The target was a putative beta-lactamase-inhibitor-like (PepSY-like) protein from Bacteroidota, possibly a single domain of it: MKKQILYIAALGLFTFSNAQDLYPNQVPSVILNEFNSRFPNASDVEWEMKGALYNVEFETGWDRDHEVWYDPEGKIVRQKDEITAKELPEAVSQTIKTKFKGYRIDDVERISDKGETVYKVEVNSLLKDDWDLVLNDKGELLSQTPD

The starting design was a 91-residue minibinder: MKYKIPVIAFNYDEPDILDDPVDNYDEDNEENVSFYDKDAPALTLEEIKKKVKKFRGSDDVTFNKREDGKLVAYYENDEGDYDFVIFEEVK

The predicted pose of the binder on its target:
Amino acid sequence: MKKQILYIAALGLFTFSNAQDLYPNQVPSVILNEFNSRFPNASDVEWEMKGALYNVEFETGWDRDHEVWYDPEGKIVRQKDEITAKELPEAVSQTIKTKFKGYRIDDVERISDKGETVYKVEVNSLLKDDWDLVLNDKGELLSQTPD
Amino acid sequence: MKYKIPVIAFNYDEPDILDDPVDNYDEDNEENVSFYDKDAPALTLEEIKKKVKKFRGSDDVTFNKREDGKLVAYYENDEGDYDFVIFEEVK
């Protein structure tokens, strides 16, 4: 569609958008206050409705990606954080070193969901297949799938 | 020309790895050094460049041929240390 057609939509004060980005003033104050208090250094903040939850994606530090899900009362029910391999629990890094010798750890994501924490780890091989791993904080390998 | 059996050494703090990790291997650094199976395929230089760059995730890899005929690939990893991949020429 050309540019000229979009000016009819300017009269529509409410554009219908299913599960789309939210402006910050569309986020309940209890959630905004909790977010700003917990993540005062967040940048590139994007809000969205995902089902009944308020989802926020943002960056911290050196382009570390994060994703947080809030219930309507402002409680965090799920969180994903990009972390480095050095930030893995020793039990997790040890399992990878012993079972995946010669593999390079590429991407690591810490996932917290309703009090349970797992680590999603991409491992790359020079000569063999690459894998997506999921481990718990005790270093138990829960799944291994081809990348 | 083809090269065989890589040695991979992770997390060295200096890029000057003229000392072969294979020759300096001991139990204290065992978890940082890996030897590939003798059944690993022999690789051409072009295949090595592709595989190491894919393994690193970027083109920022240095390739040096040592006086002993080994090919050494190394790069600074995301932790600020150096990783080394060492290949021997197939005669």
């Amino acid at each position: 569609m050309k540019k000229q057609i979009l000016y009819i939509a300017a009269l529509g004060l409410f554009t219908f958008s299913n599960a789309q980005d939210l402006y910050p003033n569309q986020v309940p104050s209890v959630i905004l206050n909790e977010f700003n208090s917990r993540f005062p250094n967040a940048s590139d903040v994007e809000w969205e409705m995902k089902g009944a939850l308020y989802n926020v994606e943002f960056e911290t530090g050196w382009d570390r990606d994060h994703e947080v899900w809030y219930d309507p009362e402002g409680k965090i029910v799920r969180q994903k954080d990009e972390i480095t391999a050095k930030e893995l629990p020793e039990a997790v890094s040890q399992t990878i070193k012993t079972k995946f010798k010669g593999y390079r750890i590429d991407d690591v994501e810490r996932i917290s969901d309703k009090g349970e924490t797992v680590y999603k780890v991409e491992v790359n091989s020079l000569l063999k297949d690459d894998w997506d791993l999921v481990l718990n904080d005790k270093g138990e390998l829960l799944s291994q799938t081809p990348d | 020309m083809k090269y065989k059996i890589p040695v991979i050494a992770f997390n060295y703090d200096e890029p000057d790895i003229l000392d072969d990790p294979v020759d300096n291997y001991d139990e204290d650094n065992e978890e940082n050094v890996s030897f590939y199976d003798k059944d690993a395929p022999a690789l051409t230089l072009e295949e090595i460049k592709k595989k190491v760059k894919k393994f690193r995730g970027s083109d920022d890899v240095t390739f040096n041929k040592r006086e002993d005929g080994k090919l050494v690939a190394y790069y600074e990893n995301d932790e600020g240390d150096y990783d080394f991949v060492i290949f021997e020429e197939v005669k």

The site consisted largely of target loops, with hydrophobic Leu126 and Leu127, an accessible backbone at Gly102, and charged Lys86, Lys97, Arg104 and Asp130 nearby. From here on, residues belong to the binder unless identified as the target's.

Phe55, in helix 1, lay against target Arg104, Asn124, Ser125 and Leu126, while Phe10, in strand 1, covered target Gly102 and Arg104. All structures and outcomes here were computed, and none was tested experimentally. Each trial edited the best design so far, called the template.

## Trial 1

The predicted effect of K51I, F55I and E79L was to weaken binding. Lys51 had touched target Leu127, Phe55 had filled the middle of the site, and Glu79 had formed a salt bridge with target Lys86. The variant could not be placed reliably, so its contacts were unknown and the starting design remained the template.

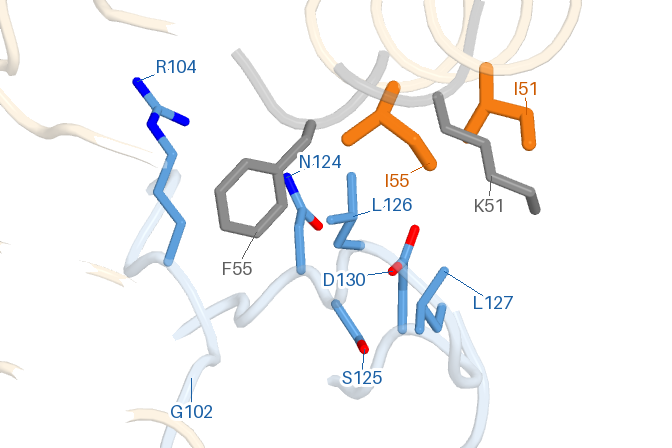
F55I and K51I overlaid on the earlier pose near target Arg104, Leu126 and Leu127, with old side chains gray, new ones orange and target residues blue. Here and below, any dashes link polar atoms that lie close in one sampled model; only those that persist from model to model count as bonds in the text.

## Trial 2

With S34Y, R56F and E79D, the modelled hold on the target was stronger. Arg56 had sat close to target Arg104, so Phe56 plausibly relieved repulsion while adding packing and a backbone hydrogen bond there. Tyr34 traded a hydrogen bond for contact with target Lys101 and Gly102, and Asp79 traded its salt bridge for a hydrogen bond to target Thr84. Although Asp78 lost its bridge to target Arg104, this became the template.

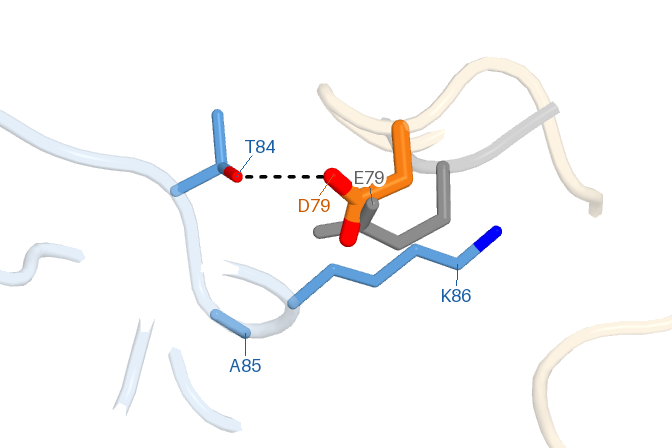
E79D beside target Thr84, Ala85 and Lys86.

## Trial 3

For L43F and D81I, predicted affinity came out about flat. The larger Phe43 reached from its loop to target Leu127, but Ile81, in strand 5, gave up a salt bridge to target Lys86, and Lys51 and Asp79 lost packing contacts. Gains and losses may have cancelled, and the template stayed.

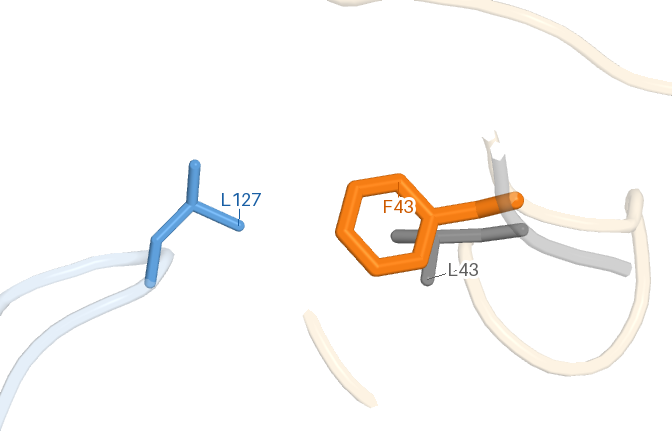
L43F beside target Leu127.

## Trial 4

The verdict on Y34N, P41W and D81Q was a roughly equivalent predicted binder. Trp41 and Ile5 settled against target Leu127, perhaps offsetting the loss of Tyr34's packing and of Asp81's salt bridge to target Lys86. None of the edits was kept.

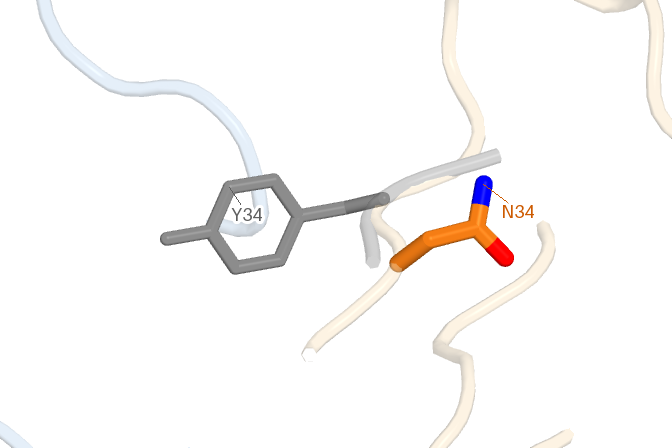
Y34N, with the old binder overlaid on the new pose and no target residue close enough to draw.

## Trial 5

The model suggested that K51Y, F55L and F56W left affinity far lower than before. These helix 1 positions had spanned the site from target Leu127 to Arg104. With no dependable pose, the loss could not be assigned to one edit, and all were dropped.

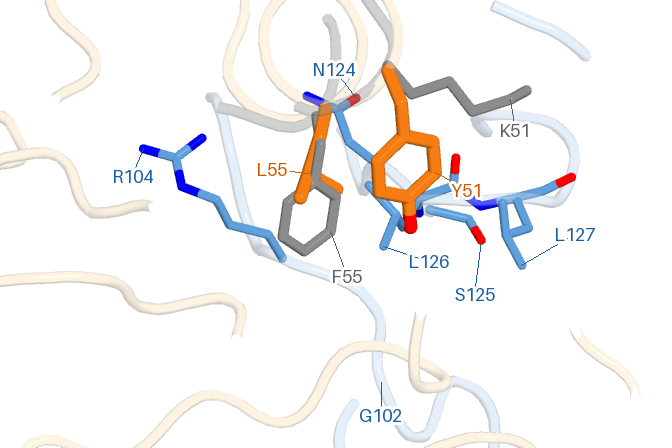
F55L and K51Y overlaid on the earlier pose near target Arg104, Leu126 and Leu127.

## Trial 6

What I5W, F56D and D79Q did to predicted binding was leave it about as it was. Trp5 lay against target Leu126 and Leu127, where Ile5 had made no steady contact, while positions 56 and 79 let go of the target. The binder also sat differently, so this said little about tolerance in the original pose. The template was retained.

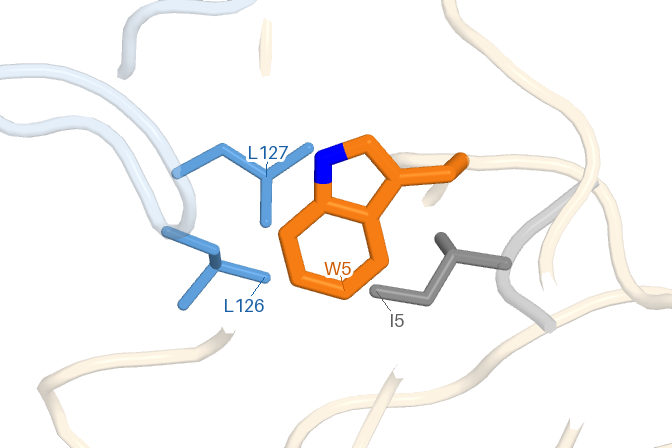
I5W beside target Leu126 and Leu127.

## Trial 7

In the F55I and F56V variant, the computed hold was far weaker. Both rings had rested against target Arg104, and no reliable pose emerged without them. Smaller, branched side chains probably could not supply the same broad surface. Neither edit was kept.

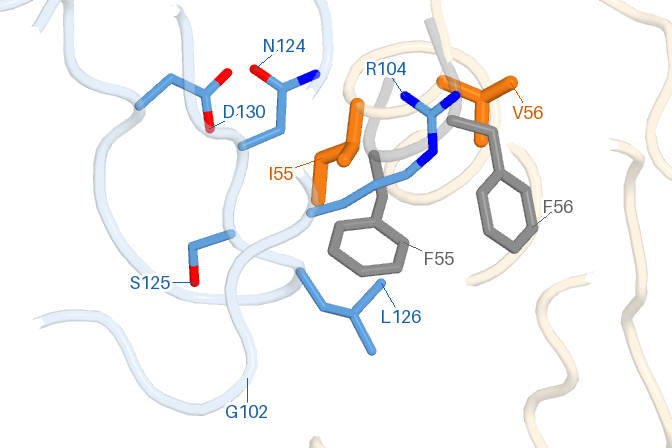
F55I and F56V overlaid on the earlier pose near target Arg104, Asn124 and Leu126.

## Trial 8

Y34W, F55S and D78Q sent predicted affinity sharply down. Tyr34 had contacted target Lys101 and Gly102, while Asp78 had only grazed the target. Shrinking the central Phe55 to a polar serine seemed the likeliest cause, though there was no trustworthy pose to inspect. The template stood.

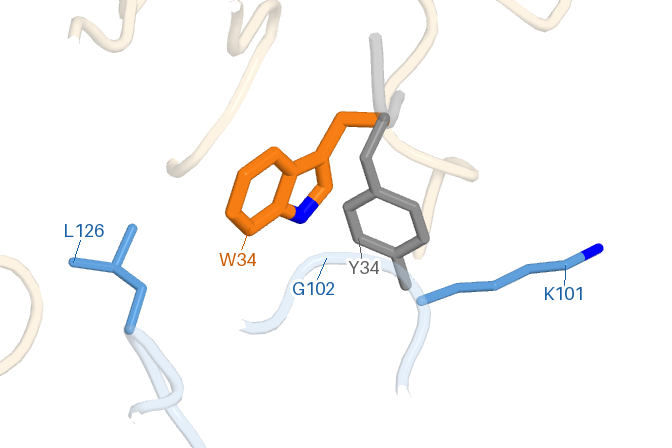
Y34W overlaid on the earlier pose near target Lys101, Gly102 and Leu126.

## Trial 9

F10N, K54T and V85L gave a severely impaired binder in the prediction. They removed the ring over target Gly102 and Arg104 and the charge paired with target Asp130, and enlarged a residue that had just brushed target Leu126. Any of these could have mattered. The variant had no credible placement and was discarded.

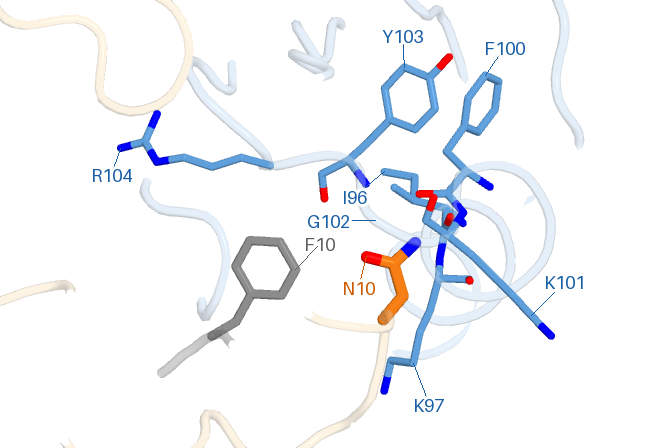
F10N overlaid on the earlier pose near target Gly102, Tyr103 and Arg104.

## Trial 10

According to the model, Y34T and G57S left affinity higher than before. Thr34, in strand 2, hydrogen-bonded to the backbone of target Gly102, as the original serine had. In the loop after helix 1, Ser57 bonded to target Asp106 and Asn124, where glycine had offered no lasting contact. Phe10 also gained contact with target Tyr103. Small hydroxyl side chains appeared to suit these polar spots, and both edits entered the template.

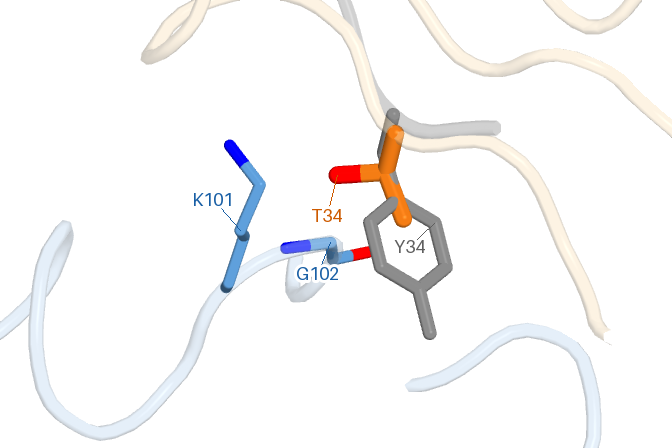
Y34T beside target Lys101 and Gly102.

## Trial 11

The expected effect of F10A and S57T was weaker binding. Ala10 lost the ring's contacts with target Gly102, Tyr103 and Arg104, and Ile8 came off target Leu126. Thr57 kept the bond to target Asp106 but exchanged target Asn124 for Arg104. Lost packing was a plausible cause, although the edits were not separated. Both were dropped.

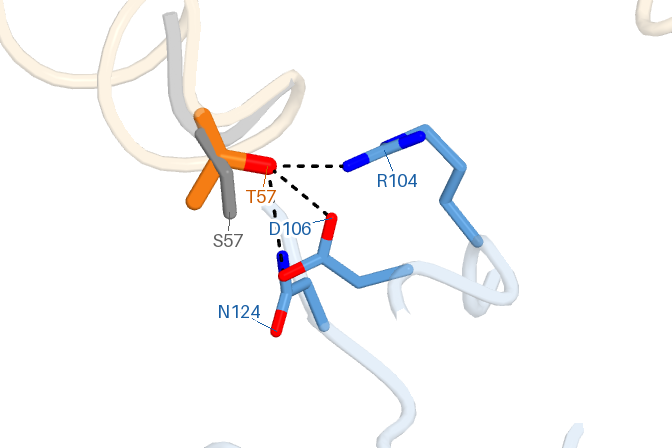
S57T beside target Arg104, Asp106 and Asn124.

## Trial 12

With E31D and F55N, the predicted grip was much weaker. Glu31 had formed a salt bridge with target Lys97, which a shorter aspartate might struggle to reach, and asparagine lacked Phe55's wide nonpolar face. No convincing pose was found, and the template was unchanged.

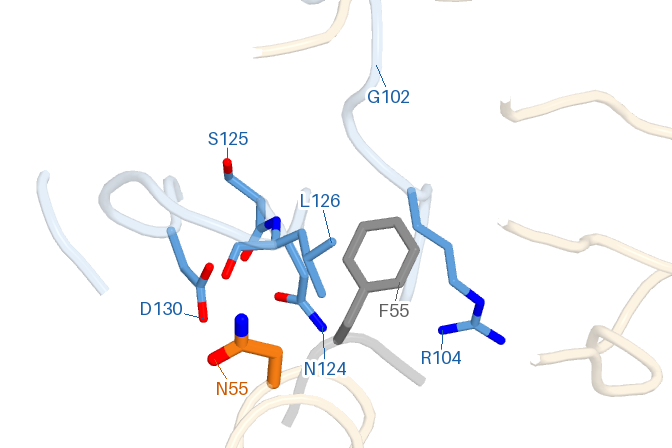
F55N overlaid on the earlier pose near target Arg104, Asn124 and Leu126.

## Trial 13

For I8V, K54R and F55R, computed affinity fell steeply. Ile8 had contacted target Leu126, and Lys54 had bonded to target Ser125 and Asp130. Arg55 would have brought a like charge toward target Arg104, but the pose was too uncertain to confirm repulsion. The edits were set aside.

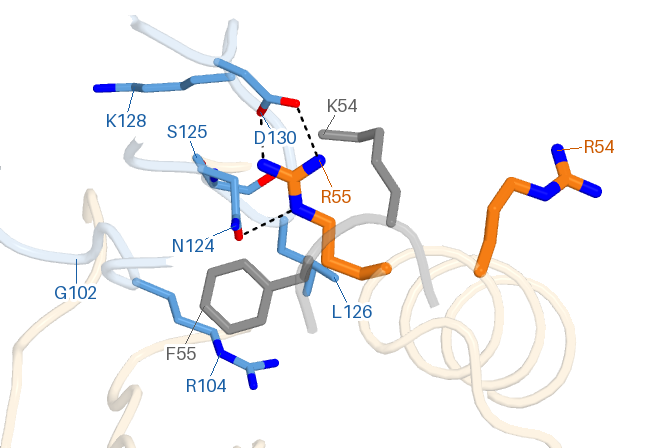
F55R and K54R near target Arg104, Ser125, Leu126 and Asp130.

## Trial 14

The predicted verdict on A40F, K51E and S57G was an impaired binder. Phe40 gained contact with target Leu126 and Leu127, and Glu51 still touched the latter, but Gly57 lost the serine's hydrogen bonds. Tyr36 also left target Leu127, and Asp83 lost its salt bridge to target Arg104. The added packing apparently did not compensate, so the template stayed.

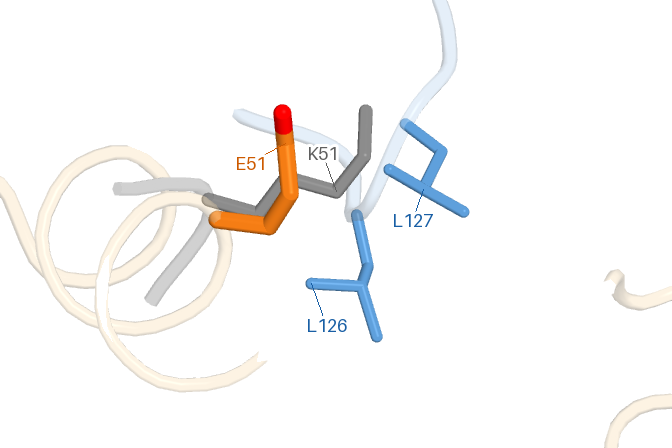
K51E beside target Leu126 and Leu127.

## Trial 15

The model put affinity lower after F56L, S57G and D79E. Leu56 made a backbone hydrogen bond to target Arg104 in place of the ring's packing, and Glu79 regained the bridge to target Lys86 at the cost of its hydrogen bonds. The bonds from Ser57 vanished again, a loss shared with trial 14 that hinted at their value. Nothing was carried forward.

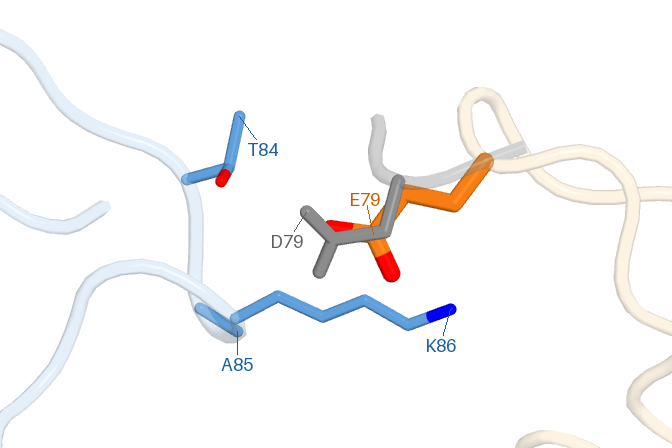
D79E beside target Thr84, Ala85 and Lys86.

## Trial 16

What E30D, E31Q and F55Q did to predicted binding was weaken it greatly. Glu30 had scarcely reached target Lys101, so losing Phe55's ring or the charge Glu31 offered target Lys97 seemed more important. The variant could not be positioned with confidence and was dropped.

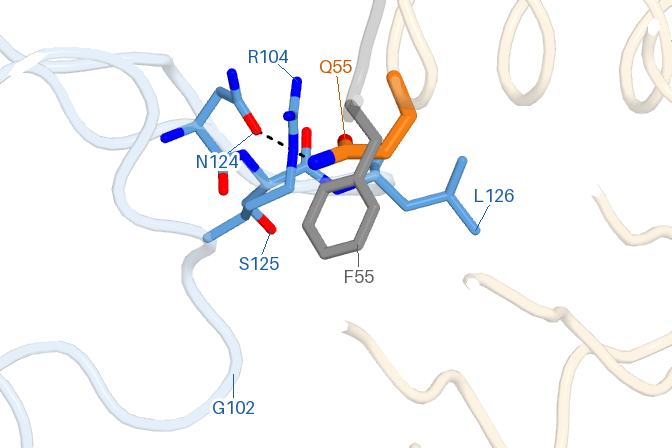
F55Q near target Arg104, Asn124, Ser125 and Leu126.

## Trial 17

In the A9G, L43F and K51F variant, the modelled hold was stronger. Phe43 pressed against target Leu127, and Phe51 covered target Leu126 as well as the Leu127 that lysine had reached. Val85 also closed onto target Leu126, while position 9 still made no steady contact. Fuller burial of the leucine pair was a likely explanation, though L43F had brought no net gain alongside D81I. All three edits joined the template.

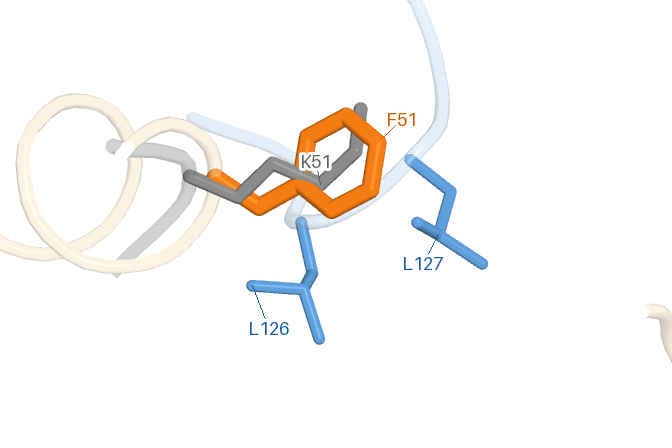
K51F beside target Leu126 and Leu127.

## Trial 18

F10Y, E30Q and K54H took predicted affinity far down. Tyr10 kept its packing and added hydrogen bonds to the backbone of target Gly102 and Tyr103, His54 added one to target Asp130, and Gln30 remained peripheral. Glu31 lost its salt bridge to target Lys97 and Val85 left target Leu126, but the contacts did not explain so large a fall. The edits were not kept.

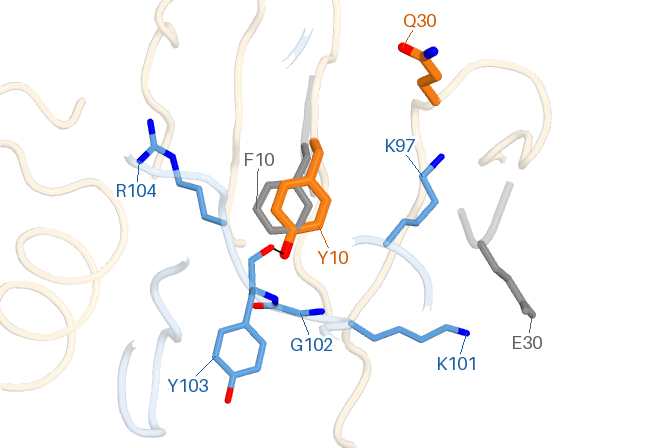
F10Y and E30Q near target Lys97, Gly102, Tyr103 and Arg104.

## The resulting design

The best design came from trial 17 and carried A9G, S34T, L43F, K51F, R56F, G57S and E79D. It was predicted to bind far better than the start, with a confidently modelled interface.

Its sequence was: MKYKIPVIGFNYDEPDILDDPVDNYDEDNEENVTFYDKDAPAFTLEEIKKFVKKFFSSDDVTFNKREDGKLVAYYENDDGDYDFVIFEEVK

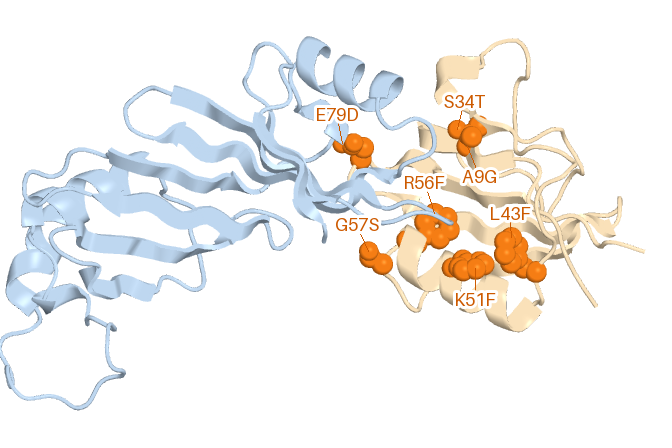
The whole final complex, with the target pale blue, the binder pale orange and side chains that differ from the start as orange spheres.

Above all, the predictions favored keeping Phe55 against target Arg104 and the target's Asn124 to Leu126 stretch. Every variant with an aliphatic, polar or charged replacement lost its reliable pose, although each carried other edits too. With the same caveat, they favored Phe10 over alanine, asparagine or even tyrosine, and Lys54 over threonine, arginine or histidine.

Around that core, they favored hydrophobic cover for target Leu126 and Leu127, supplied by Phe43 and Phe51 together with Ile5, Ile8, Tyr36 and Val85. The polar edges suited small hydroxyl side chains, with Thr34 at target Gly102 and Ser57 at target Asp106 and Asn124. Acidic residues completed the rim: Glu31 at target Lys97, Asp79 at target Thr84, Asp81 at target Lys86 and Asp83 at target Arg104.

On these predictions, a designer should avoid replacing Phe10 or Phe55, removing the Ser57 hydroxyl, or facing target Arg104 with a positive charge, as the start did at position 56 before phenylalanine took its place.